# Reshaping a minibinder against a Dictyobacter peptidase

The target is a peptidase from Dictyobacter, possibly a single domain of it.

Target sequence: MERMRIFSKRVVNPLVMRFAGSAHSPFAVVRHVGRRSGRTYATPLLLVPVADGFVIELTYGFAVDWYRNVVAAGHCTILWHGRAYECDAFEVVDPGTGLRTFPAILRFPLRMLGARDFVKMKMQ

Starting minibinder: SDEEKLILTLVAFTFMIAIAHELQAMNYNQDDDDDGISEEEVEEIVEGLQSFYDFFIDLLRSQ

Here is the predicted structure of the unmutated complex.
């Protein structure tokens, strides 16, 4: 029992984590300012950190209010793992590239749920 | 088994992503003044999803 537990921790778990990726949770929040109301809103989203920012899954495409709000403002705040990041420079990412940015363990669930629209934003 | 843990994790992640997607659907027209979900509620739900994600990653790491 103890030897199998040690083997699992030392061999199997590192291999599993390589498959699952090294990134923390993809669940985050975008704070955005209403382009009509001027109020601040918060919307959940899925993201992956990249060298200079984030790649974000646009569940409902580019017409959703949160995305239109951040484009109109030219910036937004991303809340991820207890930190706030000021972001700008929004760039559309093609579906294949966007999906491959996510860890392998998340690609199948995302594909199952029809993920196809992605945007990149830069951290300020 | 490790295979069962992997399958359970994939199912759980699909469900958790579906929850995040449903919350986005509820806020699709958020700038229309009527928002039933506060920032505090969204942050609490996301923290919960984050905790479930960590639980399943740890499950894959465990024996």
């Amino acid at each position: 029992m103890e030897r199998m537990r040690i083997f699992s921790k030392r061999v199997v778990n590192p291999l599993v984590m390589r498959f699952a990726g090294s990134a923390h949770s993809p669940f985050a929040v975008v704070r955005h300012v209403g382009r009509r109301s001027g109020r601040t809103y918060a919307t959940p989203l899925l993201l992956v950190p990249v060298a200079d920012g984030f790649v974000i899954e646009l569940t409902y495409g580019f017409a959703v209010d949160w995305y239109r709000n951040v484009v109109a403002a030219g910036h937004c705040t991303i809340l991820w793992h207890g930190r706030a990041y000021e972001c700008d420079a929004f760039e559309v990412v093609d579906p294949g590239t966007g999906l491959r940015t996510f860890p392998a363990i998340l690609r199948f669930p995302l594909r199952m749920l029809g993920a196809r629209d992605f945007v990149k934003m830069k951290m300020q | 088994s490790d295979e069962e843990k992997l399958i359970l994790t994939l199912v759980a992640f699909t469900f958790m992503i579906a929850i995040a997607h449903e919350l986005q659907a509820m806020n699709y027209n958020q700038d229309d003044d009527d928002d039933g979900i506060s920032e505090e509620e969204v942050e609490e739900i996301v923290e919960g999803l984050q905790s479930f994600y960590d639980f399943f990653i740890d499950l894959l790491r465990s024996q």

All structures and binding outcomes here come from computation, and none was measured.

## Where the binder's helices meet the target

The first variant was Leu10Val/Met16Val, in the binder's first helix. Leu10 had rested on target Ile105 and Pro109, and Met16 on target Phe27. Computed binding went down. Val10 traded Ile105 for target Phe108, while Val16 kept Phe27. The shorter side chains may have filled this hydrophobic surface less well.

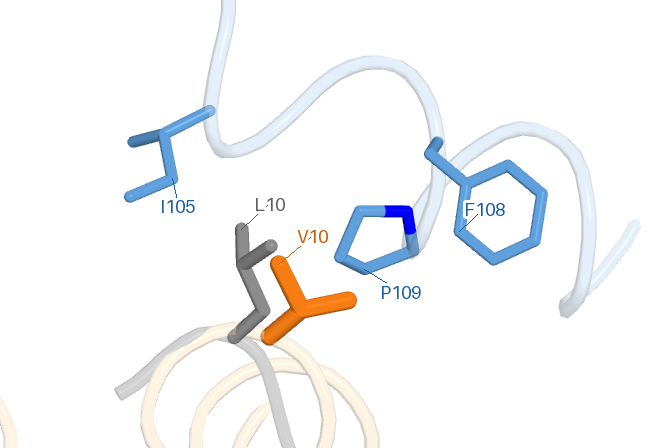
Leu10Val beside target Ile105, Phe108 and Pro109, with the old side chain gray, the new one orange and target residues blue. Here and below, any dashes link polar atoms that lie close in one sampled model; the description keeps to bonds found in a majority of the models.

Asp35Glu/Glu39Asp changed a loop residue with no lasting target contact and a second-helix glutamate that paired with target Arg31 and touched Ala42. Computed binding held steady. Asp39 lost the salt bridge but met target Tyr41 and hydrogen-bonded to the Ala42 backbone, perhaps an even trade.

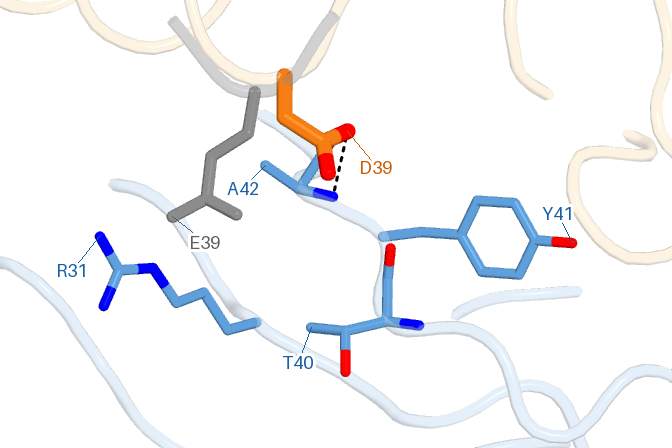
Glu39Asp with target Arg31, Thr40, Tyr41 and Ala42.

Next came Leu23Val/Gln50Ser. Leu23 had leaned on target Pro44, while Gln50 touched target Ser25 and hydrogen-bonded to His81. Computed binding went up, making this the best design so far and the base for further swaps. Val23 kept Pro44, and Ser50 left His81 to hydrogen-bond with Ser25. Smaller residues may have let the helices settle better, though neither swap was tested alone.

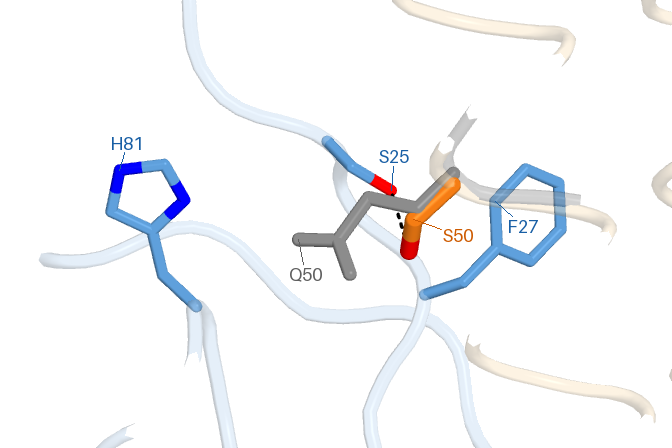
Gln50Ser with target Ser25, Phe27 and His81.

Ile17Gln/Ala20Glu altered the middle of the first helix. Ile17 had nestled among target Phe27, Leu46, Leu110 and Leu113, and Ala20 lay against Phe27. Computed binding fell sharply. Gln17 lost Phe27 and Leu110, Glu20 crowded in by Phe27 and Pro44, and binder Thr14 and Ala18 came off Leu113. Burying polar groups in a greasy patch probably cost more in lost water contacts than it returned.

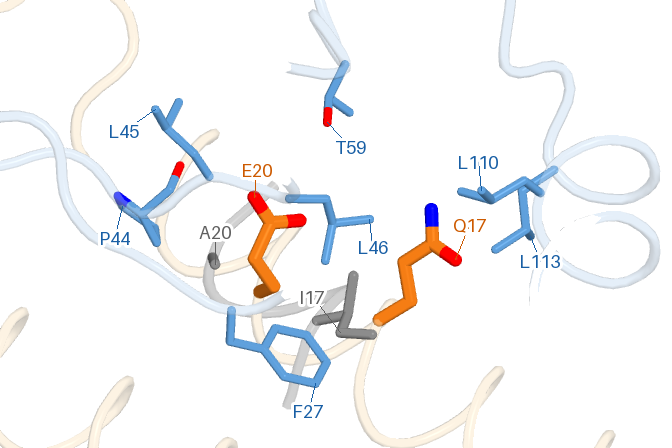
Ile17Gln/Ala20Glu amid target Phe27, Pro44, Leu45, Leu46, Thr59, Leu110 and Leu113.

In Asp2Asn/Ser50Ala, Asp2 had no regular target partner, and Ser50 had its hydrogen bond to target Ser25. Computed binding barely moved. Ala50 only grazed target Ser25 and Phe27, suggesting that the hydrogen bond was dispensable.

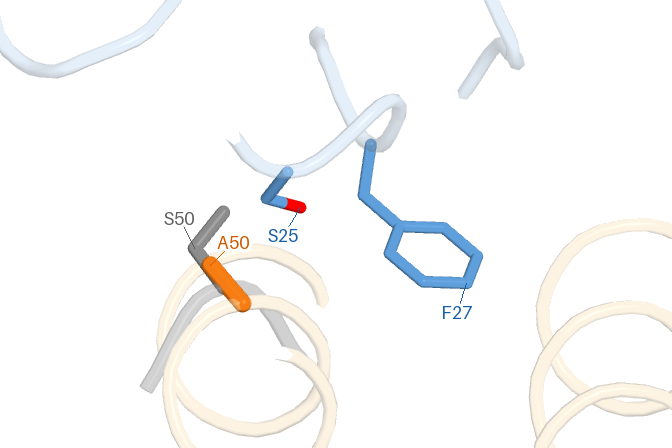
Ser50Ala near target Ser25 and Phe27.

Ser50Asp/Gln63Asp replaced the same serine and the terminal glutamine, which brushed target Asn13. Again, computed binding stayed level. Asp50 hydrogen-bonded to target Ser25, and Asp63 found no steady partner. Position 50 seemed to accept small residues of varied chemistry.

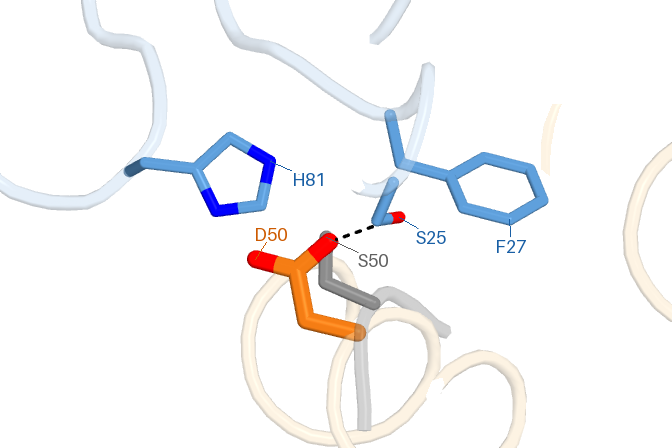
Ser50Asp with target Ser25, Phe27 and His81.

## The connecting loop and its flanking helices

Ala25Gly/Asp31Tyr removed a methyl group from against target Tyr60 and replaced a well-connected loop residue. Asp31 had hydrogen-bonded along target Arg35 to Ser37 and formed a salt bridge with Arg35. Computed binding was essentially unchanged. Gly25 hardly reached Tyr60, and Tyr31 held no steady contact. Such exposed polar bonds may gain little over bonds to water.

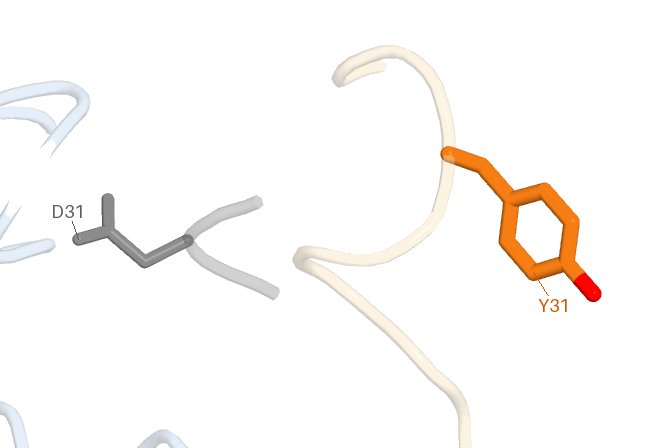
Asp31Tyr, with the old binder laid onto the new pose and no target residue near enough to draw.

Leu10Ile/Met16Ile returned to the binder residues covering target Ile105, Pro109 and Phe27. Computed binding remained about the same. Ile10 shifted from Ile105 to target Phe108, and Ile16 kept Phe27. The valines had found these same partners, so isoleucine's extra carbon, at one or both sites, may have made the difference.

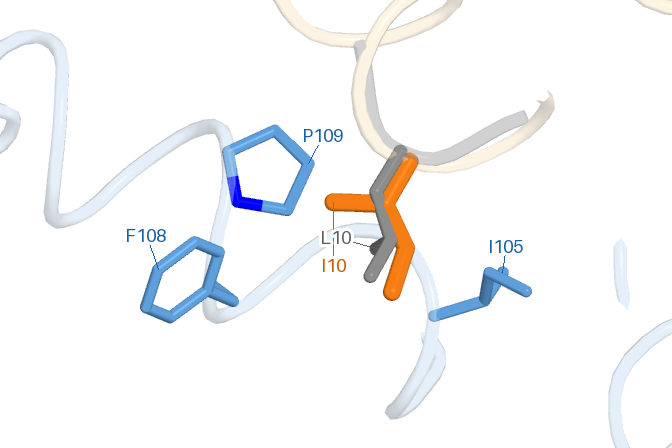
Leu10Ile with target Ile105, Phe108 and Pro109.

Asp32Ala/Asp54Ala removed two binder charges. Asp32 had paired with target Arg36 while sitting near target Asp65, and Asp54 had skimmed target Ser25. There was no real change in computed binding. Ala32 barely met Asp65, and Ala54 had no stable contact. Losing a repulsion may have offset losing the salt bridge.

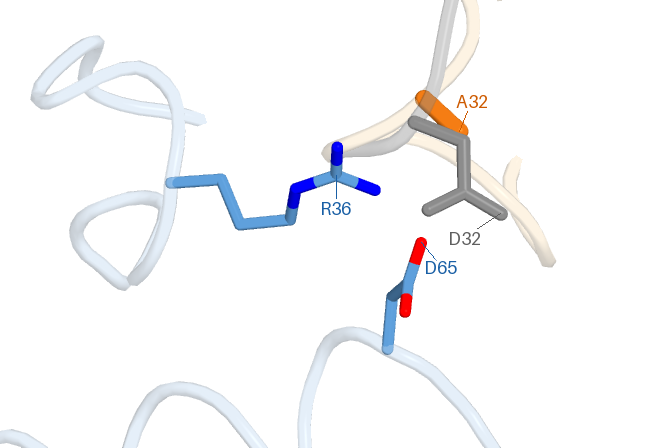
Asp32Ala with target Arg36 and Asp65.

Tyr28Lys/Asp31Ser changed Asp31, with its bonds to the target's Arg35 loop, and Tyr28, which lay on target Tyr60 and Val64 and made a backbone hydrogen bond to Asp65. Computed binding neither rose nor fell appreciably. Lys28 retained only Tyr60, and Ser31 made glancing contacts, so neither original side chain looked essential.

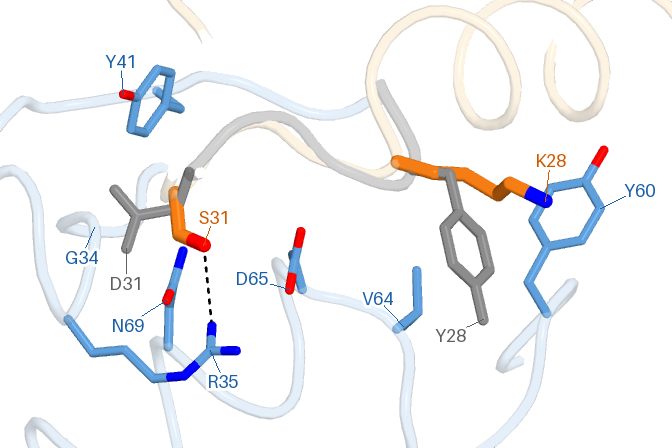
Tyr28Lys/Asp31Ser with target Gly34, Arg35, Tyr41, Tyr60, Val64, Asp65 and Asn69.

Val42Ile/Asp54Glu lengthened two residues of the second helix. Val42 had sat on target Val29, Ala42, Thr43 and Pro44, with Asp54 at the fringe by target Ser25. Computed binding was much as before. Ile42 kept all but Thr43, and Glu54 brushed target His81. The extra carbons apparently added nothing useful.

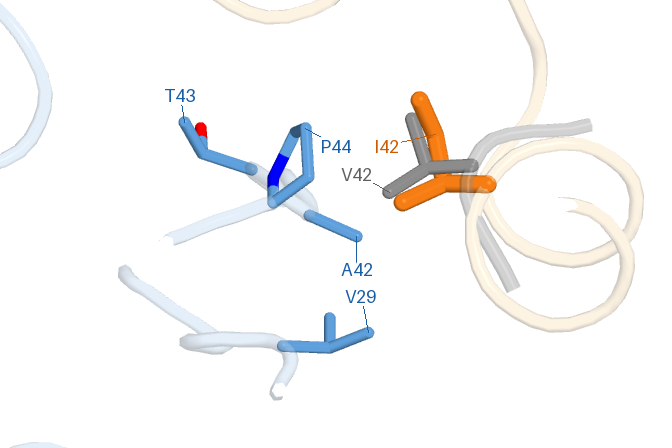
Val42Ile against target Val29, Ala42, Thr43 and Pro44.

## Around target Tyr41, Asp65 and Phe27

Gln30Asp/Leu49Val paired a loop swap with a helix swap. Gln30 had touched target Tyr41 and bonded through its backbone to target Asp65, while Leu49 lay on target Phe27. Computed binding dropped. Asp30 left Tyr41 and brought a negative charge beside Asp65, and Val49 still touched Phe27. Repulsion, thinner packing or both could have been responsible.

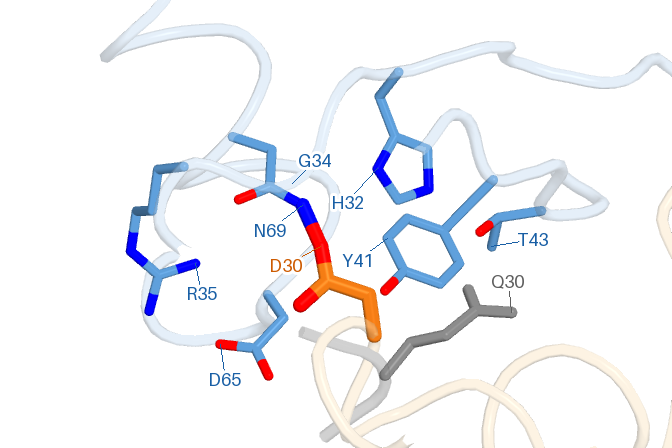
Gln30Asp with target His32, Gly34, Arg35, Tyr41, Thr43, Asp65 and Asn69.

Gln30Ala/Asp31Gln replaced the loop neighbors that gripped target Tyr41, Asp65 and the Arg35 loop. This left computed binding about where it was. Ala30 stayed on Tyr41, while Gln31 kept only faint contacts, further evidence that the loop's hydrogen bonds contributed little.

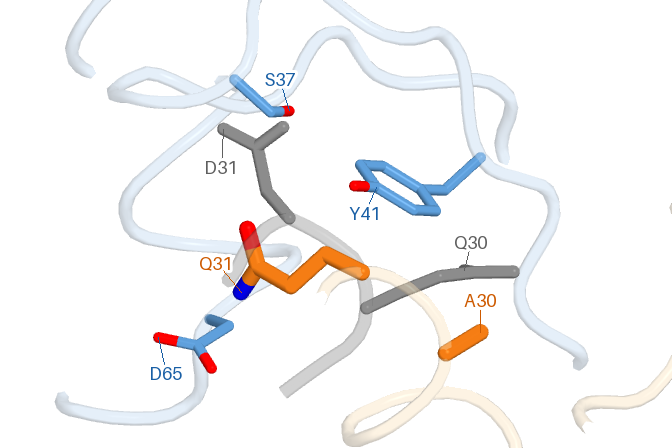
Gln30Ala/Asp31Gln near target Ser37, Tyr41 and Asp65, with the old binder laid onto the new pose.

Gln30Tyr/Gln63Trp put aromatic rings where the glutamines had met target Tyr41 and Asp65 and, lightly, Asn13. Down went computed binding. Tyr30 kept the backbone bond to Asp65 but lost Tyr41, and Trp63 made no lasting contact. Both position 30 variants that left Tyr41 had declined, hinting that this contact mattered, although each carried a second swap.

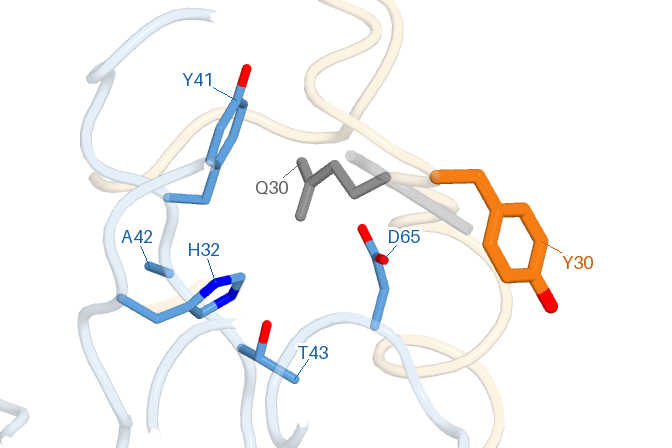
Gln30Tyr with target His32, Tyr41, Ala42, Thr43 and Asp65.

Tyr28Met/Val42Ile revisited the tyrosine on target Tyr60 and Val64 and the valine on the target strand around Pro44. Computed binding showed little change. Met28 kept Tyr60 and Val64, and Ile42 held target Val29 and Pro44, so other hydrophobic side chains seemed able to stand in.

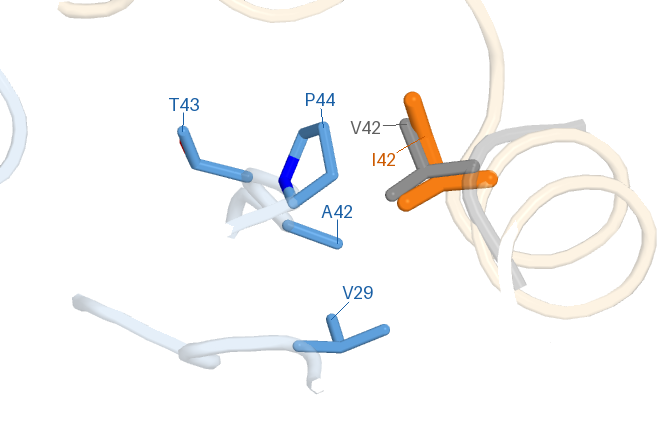
Val42Ile with target Val29, Ala42, Thr43 and Pro44.

In Asn29Gln/Leu49Val, Asn29 had only skirted target Asp65, and Leu49 had covered target Phe27. The variant lowered computed binding. Gln29 remained peripheral, and Val49 stayed on Phe27, now joined by binder Tyr53. With both Leu49Val variants down, valine was the likelier cause, perhaps because it is shorter and less comfortable in a helix.

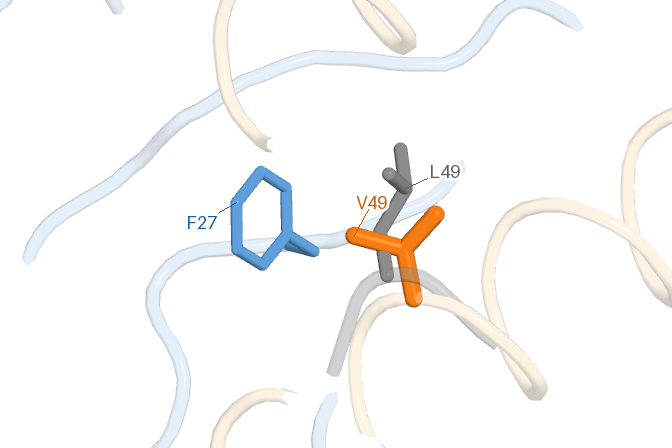
Leu49Val against target Phe27.

## Along the first helix

Gln24Ala/Tyr28Asp replaced two large binder residues. Gln24 had touched target Thr43, Pro44 and Tyr60 and hydrogen-bonded to Thr59 and the Pro44 backbone, while Tyr28 lay on target Tyr60 and Val64. Computed binding rose, and this became the best design so far. Ala24 touched only Pro44. Asp28 kept Val64 and hydrogen-bonded to the backbone of target Asp65, despite their like charges, and binder His21 now packed against Tyr60. Less bulk may have let the helix seat better, but the swaps' separate effects are unknown.

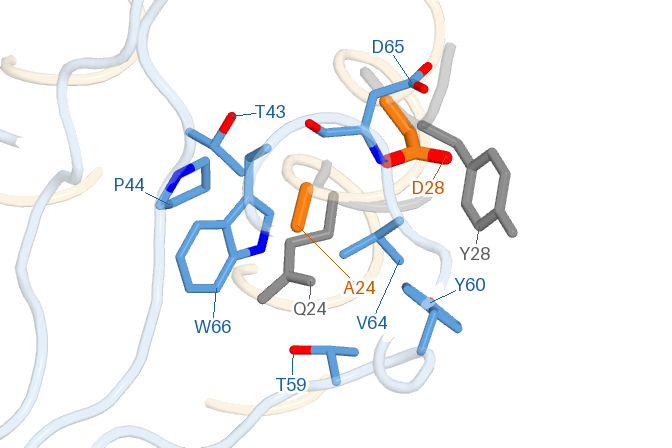
Gln24Ala/Tyr28Asp with target Thr43, Pro44, Thr59, Tyr60, Val64, Asp65 and Trp66.

Thr14Leu/Leu60Phe, built on that design, enlarged binder residues that touched target Leu113 and Ile105, respectively. Computed binding declined. Leu14 added target Pro109, while Phe60 left Ile105 for target Val16. The contacts offered no clear explanation.

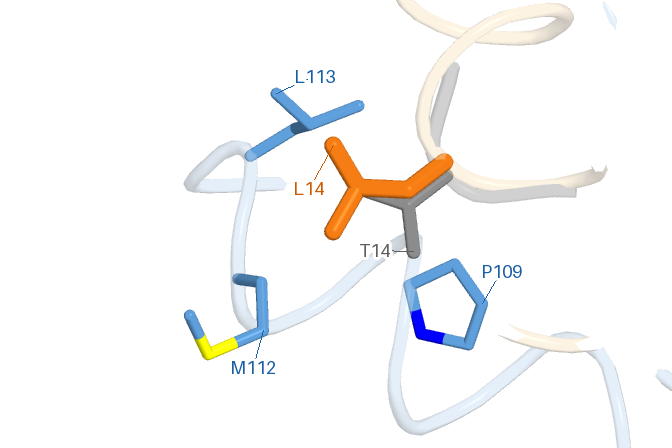
Thr14Leu with target Pro109, Met112 and Leu113.

## What this target wants from a binder

The best design overall carried Leu23Val/Gln24Ala/Tyr28Asp/Gln50Ser. It had a confidently modelled interface and higher computed binding than the start.

Its sequence: SDEEKLILTLVAFTFMIAIAHEVAAMNDNQDDDDDGISEEEVEEIVEGLSSFYDFFIDLLRSQ

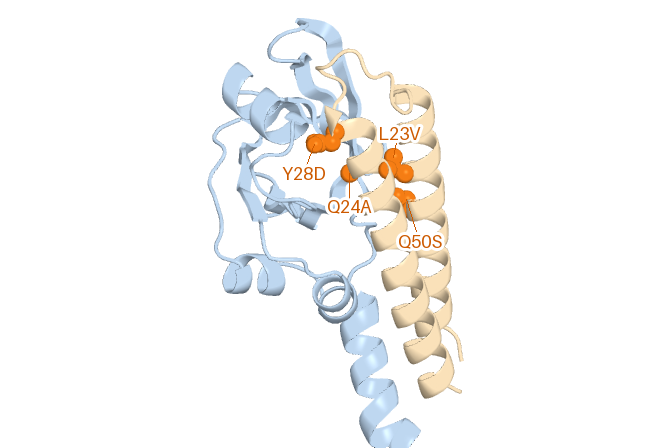
The whole final complex, with the target pale blue, the binder pale orange and side chains that differ from the start as orange spheres.

The predictions favor a nonpolar face over target Phe27, Leu46 and the Ile105 to Leu113 stretch. On the binder, that means keeping Ile17 and Ala20, leucine at 49, and hydrophobic residues larger than valine at 10 and 16. Binder Phe13, Val46 and Tyr53 also line this face, and His21 hydrogen-bonds to target Glu57 and Thr59, though none of these was varied.

The predictions also favor compact residues at binder positions 23 and 24, valine or isoleucine at 42 beside target Pro44, and a small residue at 50. Aspartate suited position 28 alongside Ala24, and glutamine or alanine at 30 preserved contact with target Tyr41. Binder positions 31, 32, 35, 39 and 54 appeared forgiving.

Above all, the predictions argue against putting polar residues at 17 and 20 together. They also warn against valine at 49, aspartate or tyrosine at 30, and enlarging 14 and 60 at once, though all of these verdicts rest on paired swaps.